Refining a minibinder against a Polynucleobacter universal stress protein

The target was a universal stress protein from Polynucleobacter, or possibly one domain of it.

Target sequence: MKILVPVDGSQNSLKALKYAINLAKGLTAKSSIVVINVHDDSSFNYINQFVTYEDIKNFLIENSQKEMKPAQKLLAKSDITHSFIIEIGNISETILSIADKEKVGLIVIGSKGRSELSDILLGSVAHRITHKAKQPVLVVK

The starting binder was a minibinder of 72 residues: MIMVVLLRIGGRTFILAFDEDGNLLAEIEIPYNNVSMHGSRYEDGILSVKLYDADDNLIAEVKMPVKLKKKQ

Folding the sequences together gives this model.
């Protein structure tokens, strides 16, 4: 079974990944984890007229690596089969699309993302994924 | 030791390789857009990455030269 874990560099996303790793250890030998880092494309739509495609790509390469480094360290210590994906797009729609394309059996997400206030119960991305996903969704608080 | 990542942007797909310090070691565009990787192998300066479809069938193996920075 493939488990999709979105990460954005926040502690909440890392908590979700840690839980997914522990869950995968308890399931079966054929469990795998796909870590996805999605960059919101709304900012790039505004500045796209001023920068080249290569500039955007290089920016994503540098920033996504920084956001995914803690996840890479956690997974490197595990025996869990895993892969890393960087995408640009609407965050929730991209996660939903990849979950379908990769035939994911479970989505594991943090309750809040990097930009959400600490006093909300469920972030906007998590809310949309739990509402719209065809797959089971596990929200880690 | 080497972190291998798929980058998908603008309908194009790239394999990226990073060292432990986050430095980009390699970047190569591939002609496949709905693939996954299950780790990588590094031997004798060559990074090898196996690409699978959504059903875990092997569809390609990509080999690229990668020089790791010496420890000093």

The site combined a target strand, which included F84, I85, I86 and E87, with a helical surface bearing Y53, K57, L60, I61, Q65, M68 and Q72. Target residues K2, E102 and K103 lay at its margin. The binder's first strand paired with the target strand through backbone hydrogen bonds, while its second strand faced the helical surface.

All structures and binding outcomes here were computed from models of the complex, and none was measured. Each candidate carried one replacement in the binder and was compared with the parent, meaning the best design up to that point.

Candidate 1. With R12→W, the design ranked lower than the parent. R12, on the binder's second strand, had rested against target Y53. Tryptophan might seem a natural partner for a tyrosine, but the model could not place it with confidence, so there were no reliable new contacts to explain the result. The rigid ring system may have fitted less easily than a flexible chain.

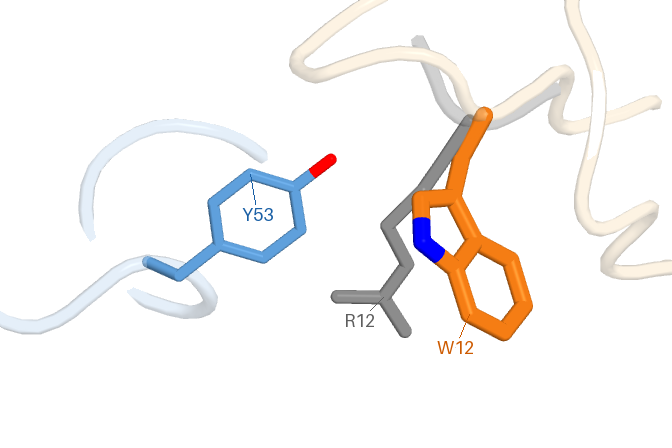
R12→W beside target Y53, with the old side chain in gray, the new one in orange and target residues in blue. In every panel, a dashed line is a polar contact in that particular model; the discussion ignores those that don't recur across predictions.

Candidate 2. R12→K left predicted binding about the same. Lysine only grazed target Y53, where arginine had made fuller contact. Elsewhere, binder V5 reached target M68 and binder I9 lost touch with target I88. Taken with the tryptophan result, this suggested that a flexible, positively charged side chain suited the position, even without close contact with Y53. The parent kept R12.

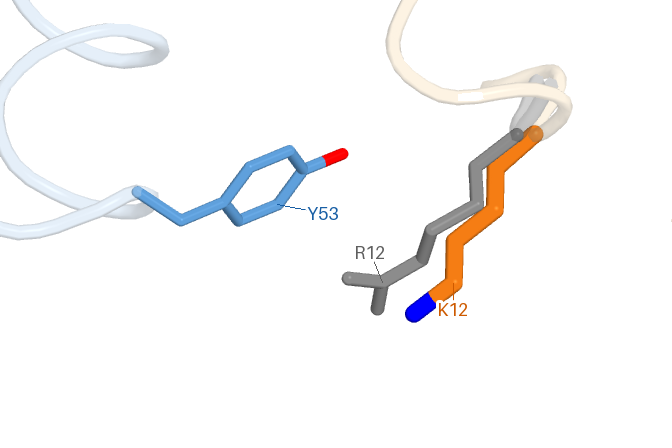
R12→K shown with target Y53.

Candidate 3. F18→T gave a poorer predicted binder. On the second strand, the phenylalanine had covered target I61 and Q65. Threonine stayed against Q65 and formed a hydrogen bond with it, but no longer reached I61. The new bond, along with added contacts from binder F14 and E27, apparently did not make up for the lost hydrophobic cover.

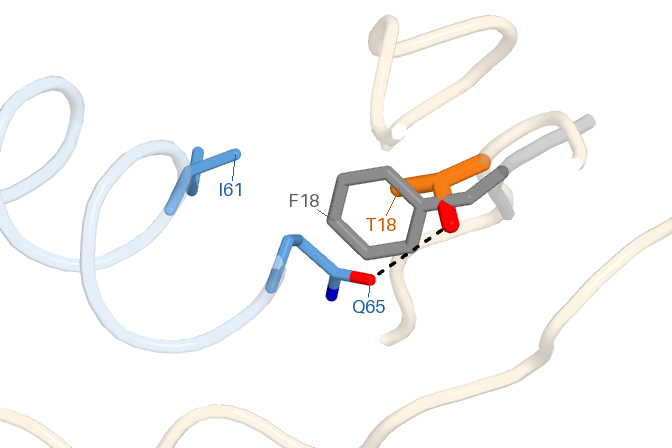
F18→T shown with target I61 and Q65.

Candidate 4. Predicted binding was improved by L6→E. Position 6, on the first strand, made backbone hydrogen bonds to target F84 and I86 with either side chain. Glutamate added a contact with target I85, plausibly through the nonpolar stem below its charged tip. Binder A54 gained a backbone hydrogen bond to target K2, while binder V5 lost its contact with I85 and binder R8 its salt bridge to target E87. With gains and losses mixed, the cause was uncertain. This candidate became the parent.

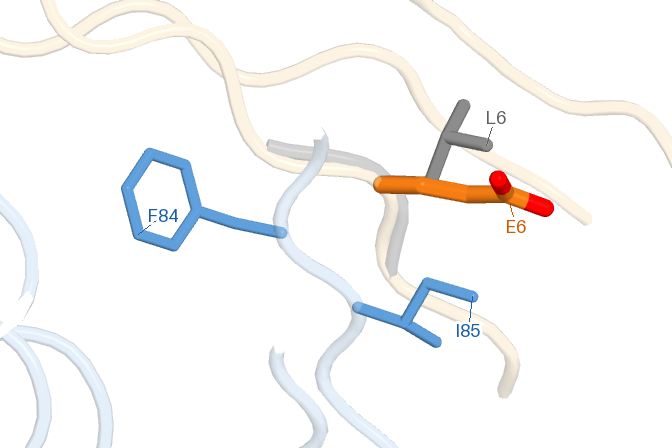
L6→E shown with target F84 and I85.

Candidate 5. The M3→T candidate ranked level with the parent. The methionine, early in the first strand, had lain against target M68, Q72 and F84. The shorter threonine kept Q72 and F84 but fell short of M68. Binder L7 also reached target I61, and binder D21 made a backbone hydrogen bond to target K69. The M68 contact seemed dispensable, or else was offset by these gains. M3 was retained.

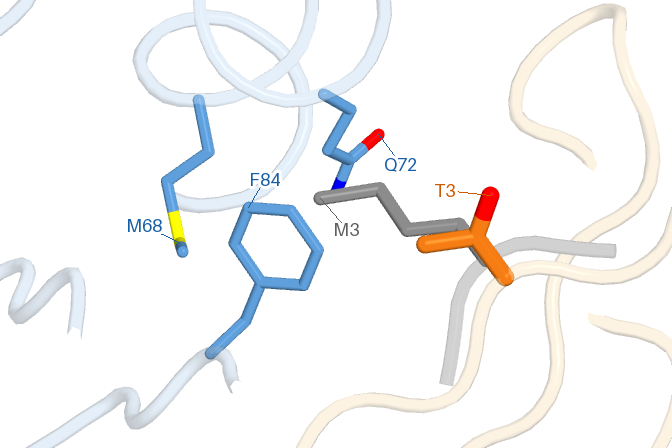
M3→T shown with target M68, Q72 and F84.

Candidate 6. M1→V made no appreciable difference to predicted binding. At the binder's amino terminus, methionine had only brushed target Q72 and A76, and valine brushed Q72 alone. Binder V5 picked up a contact with target M68. A residue so loosely engaged probably had little to lose from being shortened, and the parent stayed as it was.

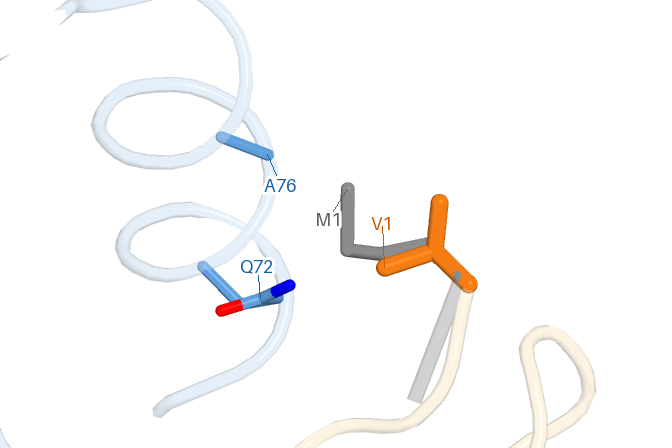
M1→V shown with target Q72 and A76.

Candidate 7. After F14→R, the ranking was essentially unchanged. The second-strand phenylalanine had leaned on target K57, and arginine did so too, although it brought a positive charge close to the lysine's own. Backbone hydrogen bonds from binder I9 to target Y53 and from binder A54 to target K2 disappeared. Arginine's long chain and flat end group may have stood in for the ring well enough to offset any repulsion. The replacement was not adopted.

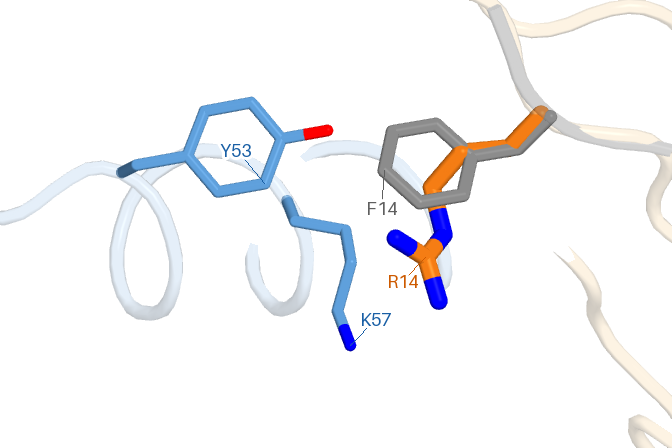
F14→R shown with target Y53 and K57.

Candidate 8. L7→I ranked far lower than the parent. From the first strand, leucine had reached target K57 and L60 on the helix as well as I86 on the strand. Isoleucine kept only I86. The two residues are isomers and similarly hydrophobic, but isoleucine branches nearer the backbone, which probably left it the wrong shape to span this space. New contacts from binder E27 to target K57 and from the backbone of binder M37 to target S83 did not compensate. L7 stayed.

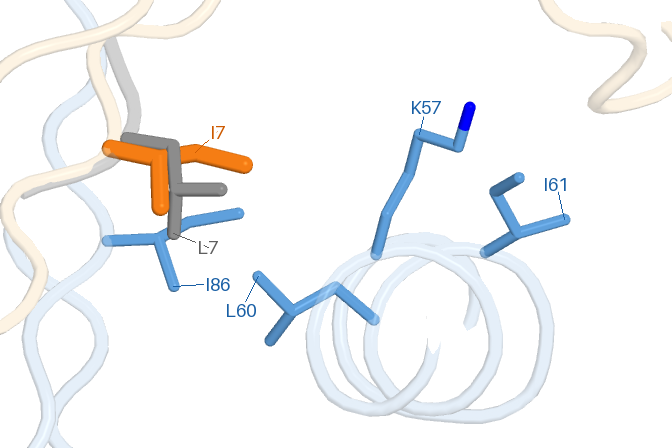
L7→I shown with target K57, L60, I61 and I86.

Candidate 9. V5→A produced a better predicted binder. Valine, on the first strand, had touched target F84 and I86, whereas alanine touched only F84. At the same time, binder L7 gained a contact with target I61. One reading is that the smaller side chain relieved crowding and let the strand settle against the target, favoring the nearby leucine. The new parent carried both A5 and E6.

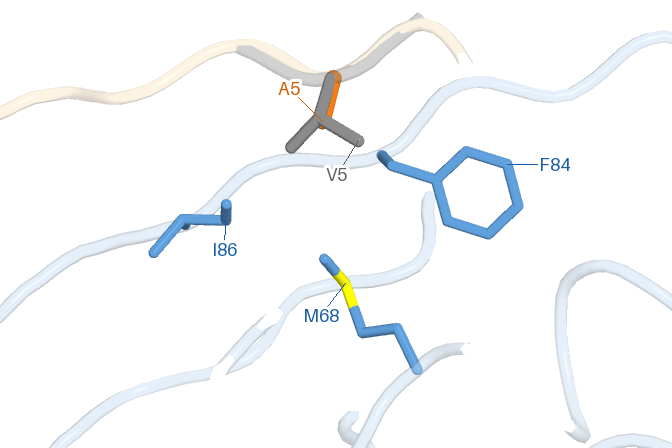
V5→A shown with target M68, F84 and I86.

Candidate 10. Predicted binding was reduced by M3→K. Methionine had nestled against target M68, Q72 and F84, but lysine made only glancing contact with Q72. Threonine had been tolerated here in the previous parent while giving up M68, so the likelier problems were the loss of F84 and a charged group ill suited to a largely nonpolar patch. The parent kept its methionine.

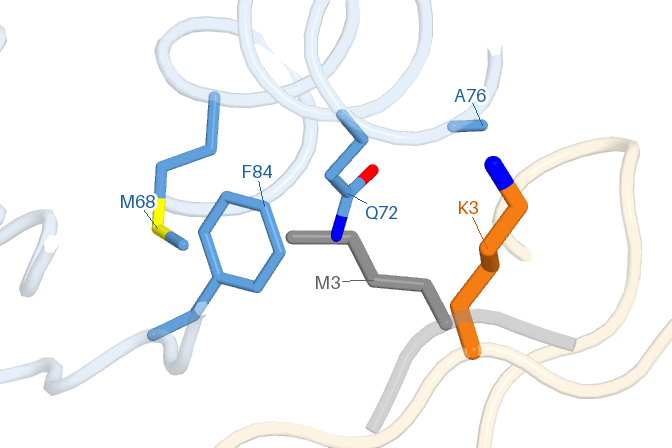
M3→K shown with target M68, Q72, A76 and F84.

Candidate 11. S36→V was neither a better nor a poorer predicted binder. The serine, on the fourth strand, had lightly touched target S83 and E102. Valine sat more firmly against E102 and no longer touched S83. Extra nonpolar contact with a charged residue at the margin of the site seemed to be worth little, and S36 remained.

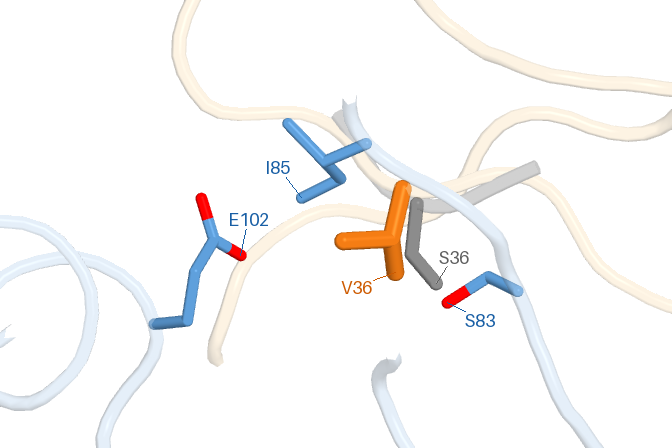
S36→V shown with target S83, I85 and E102.

Candidate 12. L7→I, now made in the parent carrying A5, greatly reduced predicted binding. Here leucine had contacted target K57, L60, I61 and I86. Isoleucine held L60 and I86 but lost K57 and I61, and binder I9 also lost K57. Binder R8 regained its salt bridge to target E87 and binder F14 reached target Y53, but binder E27 came near the like-charged target E54. The large drop in both parents supported the inference that leucine's shape mattered, and it was kept.

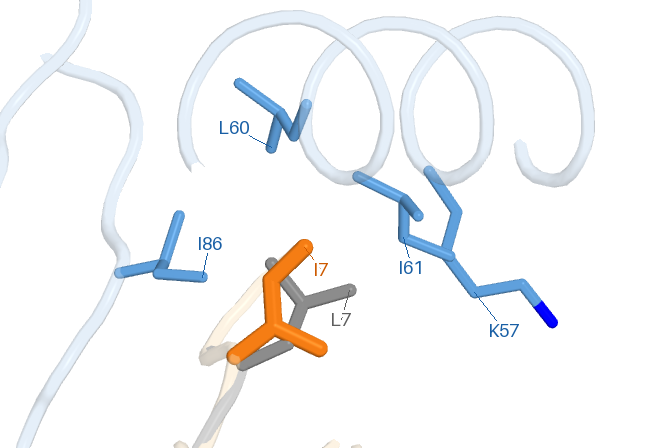
L7→I in the A5 parent, shown with target K57, L60, I61 and I86.

Candidate 13. Predicted binding held steady with D56→E. This binder loop residue formed a salt bridge with target K2 as either aspartate or glutamate, and the longer glutamate also lay against the lysine. With the charge pair preserved, the added length apparently mattered little. The parent was unchanged.

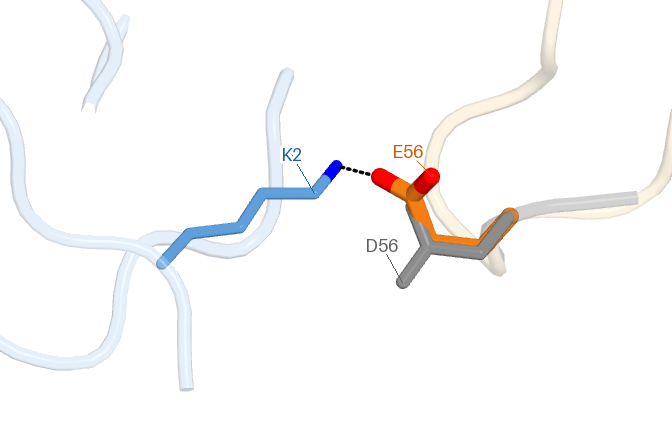
D56→E shown with target K2.

Candidate 14. F14→E was a far poorer predicted binder. Glutamate kept the phenylalanine's contact with target K57 and added a salt bridge to it, which looked favorable in isolation. However, binder L7 and L24 both lost target I61, and binder H38 lost target T81, despite new contacts from binder A5 and A54. Since arginine had been tolerated here in an earlier parent, simple charge pairing could not explain the results. The shorter, acidic side chain may have supported the surrounding hydrophobic contacts less well than either larger residue. F14 was retained.

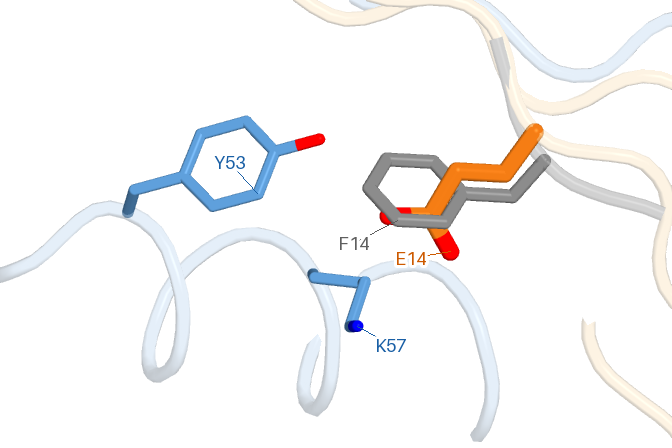
F14→E shown with target Y53 and K57.

Candidate 15. The design with V35→K ranked lower. In this binder loop position, both valine and lysine only skimmed target E102, and no salt bridge formed despite the opposite charges. Binder E6 lost target I85, while binder A5, R8 and I9 gained contacts with target I86, E87 and I88, respectively. These changes did not clearly explain the decline, and the parent kept V35.

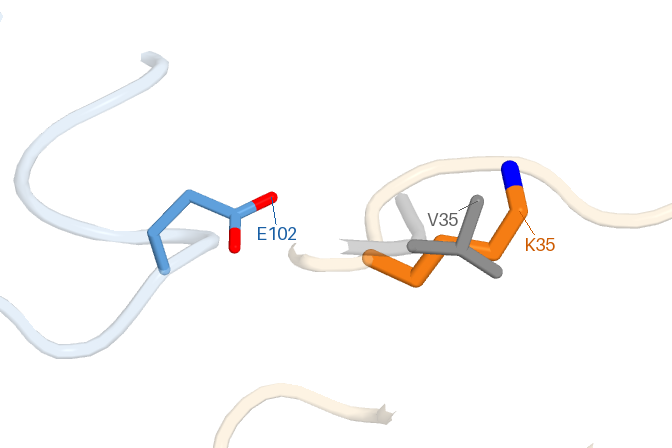
V35→K shown with target E102.

Candidate 16. G39→T ranked higher than the parent. Glycine, on the fourth strand, had made no consistent contact with the target, and threonine only just reached target T81. Binder A5 gained target I86, binder R8 recovered its salt bridge to target E87, and binder S36 formed a hydrogen bond with target K2. In exchange, binder E6, H38 and A54 lost their contacts with target I85, T81 and K2, respectively. Threonine favors strands much more than glycine does, so the benefit may have come from a steadier binder. T39 joined A5 and E6 in the parent.

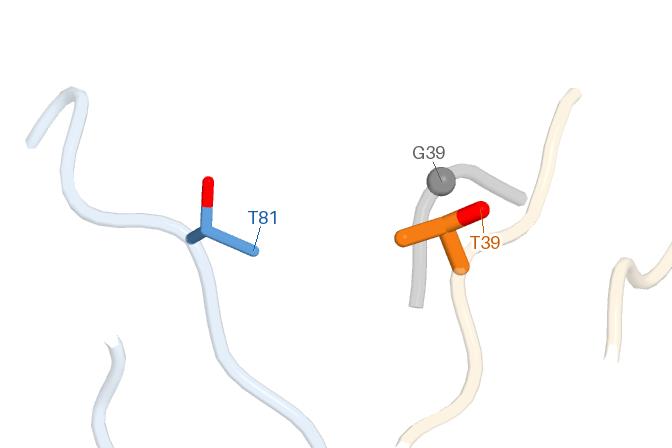
G39→T shown with target T81.

Candidate 17. D21→N did not move the ranking appreciably. Both side chains, in the loop after the binder's second strand, made only faint contact with target K69. The aspartate had formed no salt bridge there, which probably explained why removing its charge cost nothing evident. The replacement was not carried forward.

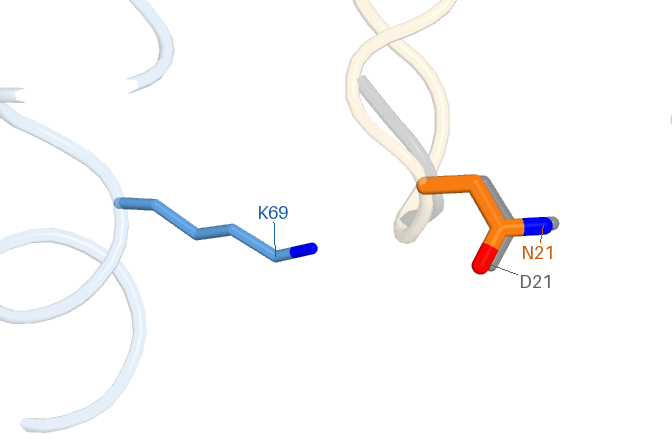
D21→N shown with target K69.

Candidate 18. With H38→A, predicted binding was much as before. The fourth-strand histidine had rested on target S83, and with alanine a backbone hydrogen bond to S83 appeared instead. Binder N33 gained a backbone hydrogen bond to target K101, while binder R8 drew close to that lysine's like charge. The histidine ring therefore seemed replaceable, though removing it brought no advantage, and H38 stayed.

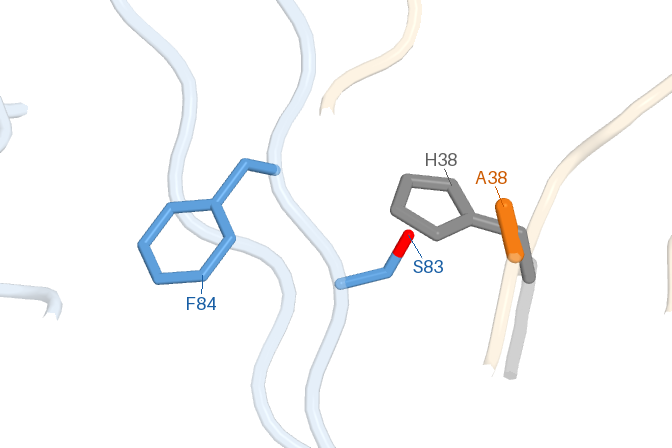
H38→A shown with target S83 and F84.

Candidate 19. D55→N ranked about the same as the parent. The aspartate, in a binder loop, had lain against target K103 and formed a salt bridge with it. Asparagine made a hydrogen bond to K103 instead, and binder I9 gained a backbone hydrogen bond to target Y53. A neutral polar partner appeared sufficient at this edge of the site. The parent kept D55.

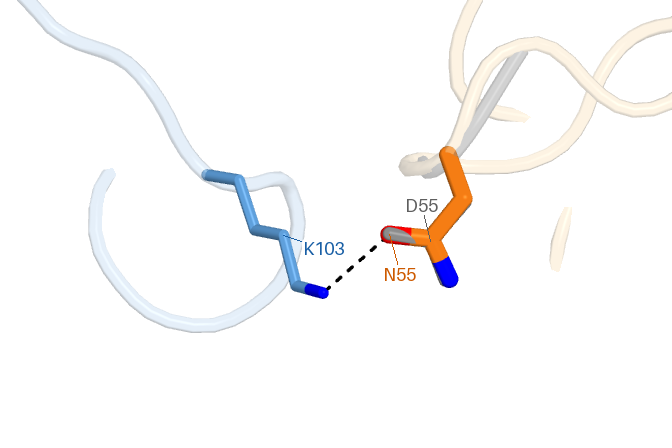
D55→N shown with target K103.

The best design overall was candidate 16, which combined V5→A, L6→E and G39→T. It ranked far higher than the starting binder, and its interface was predicted with confidence.

Final sequence: MIMVAELRIGGRTFILAFDEDGNLLAEIEIPYNNVSMHTSRYEDGILSVKLYDADDNLIAEVKMPVKLKKKQ

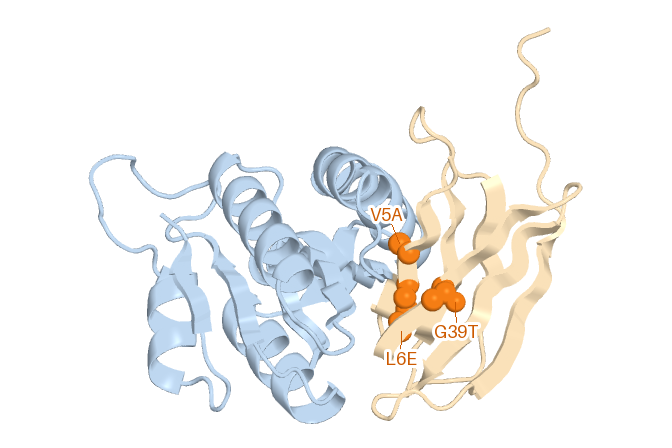
The whole final complex, with the target in pale blue, the binder in pale orange and the side chains that differ from the start as orange spheres.

For this target, the predictions favored a binder strand paired with target F84 and I86, backed by well-fitted hydrophobic side chains. On that strand they preferred a small alanine at position 5, glutamate over leucine at 6, and leucine at 7, reaching from target I86 to K57 and I61. Binder R8, with salt bridges to target E87 and E102, and I9, against target Y53, K57 and L60, completed this part of the modeled interface, although neither was varied. Position 3 accepted uncharged methionine or threonine against target F84.

On the second strand, the predictions favored arginine or lysine at 12, phenylalanine or arginine at 14, and phenylalanine at 18, which covered target I61 together with binder L16 and L24. Threonine was preferred to glycine at 39, while positions 1, 21, 36, 38, 55 and 56 tolerated the replacements tried. The choices to avoid were isoleucine at 7 and glutamate at 14 above all, followed by lysine at 3 or 35, tryptophan at 12 and threonine at 18. A new hydrogen bond or salt bridge did not improve predicted binding when it came at the expense of hydrophobic contact with target I61.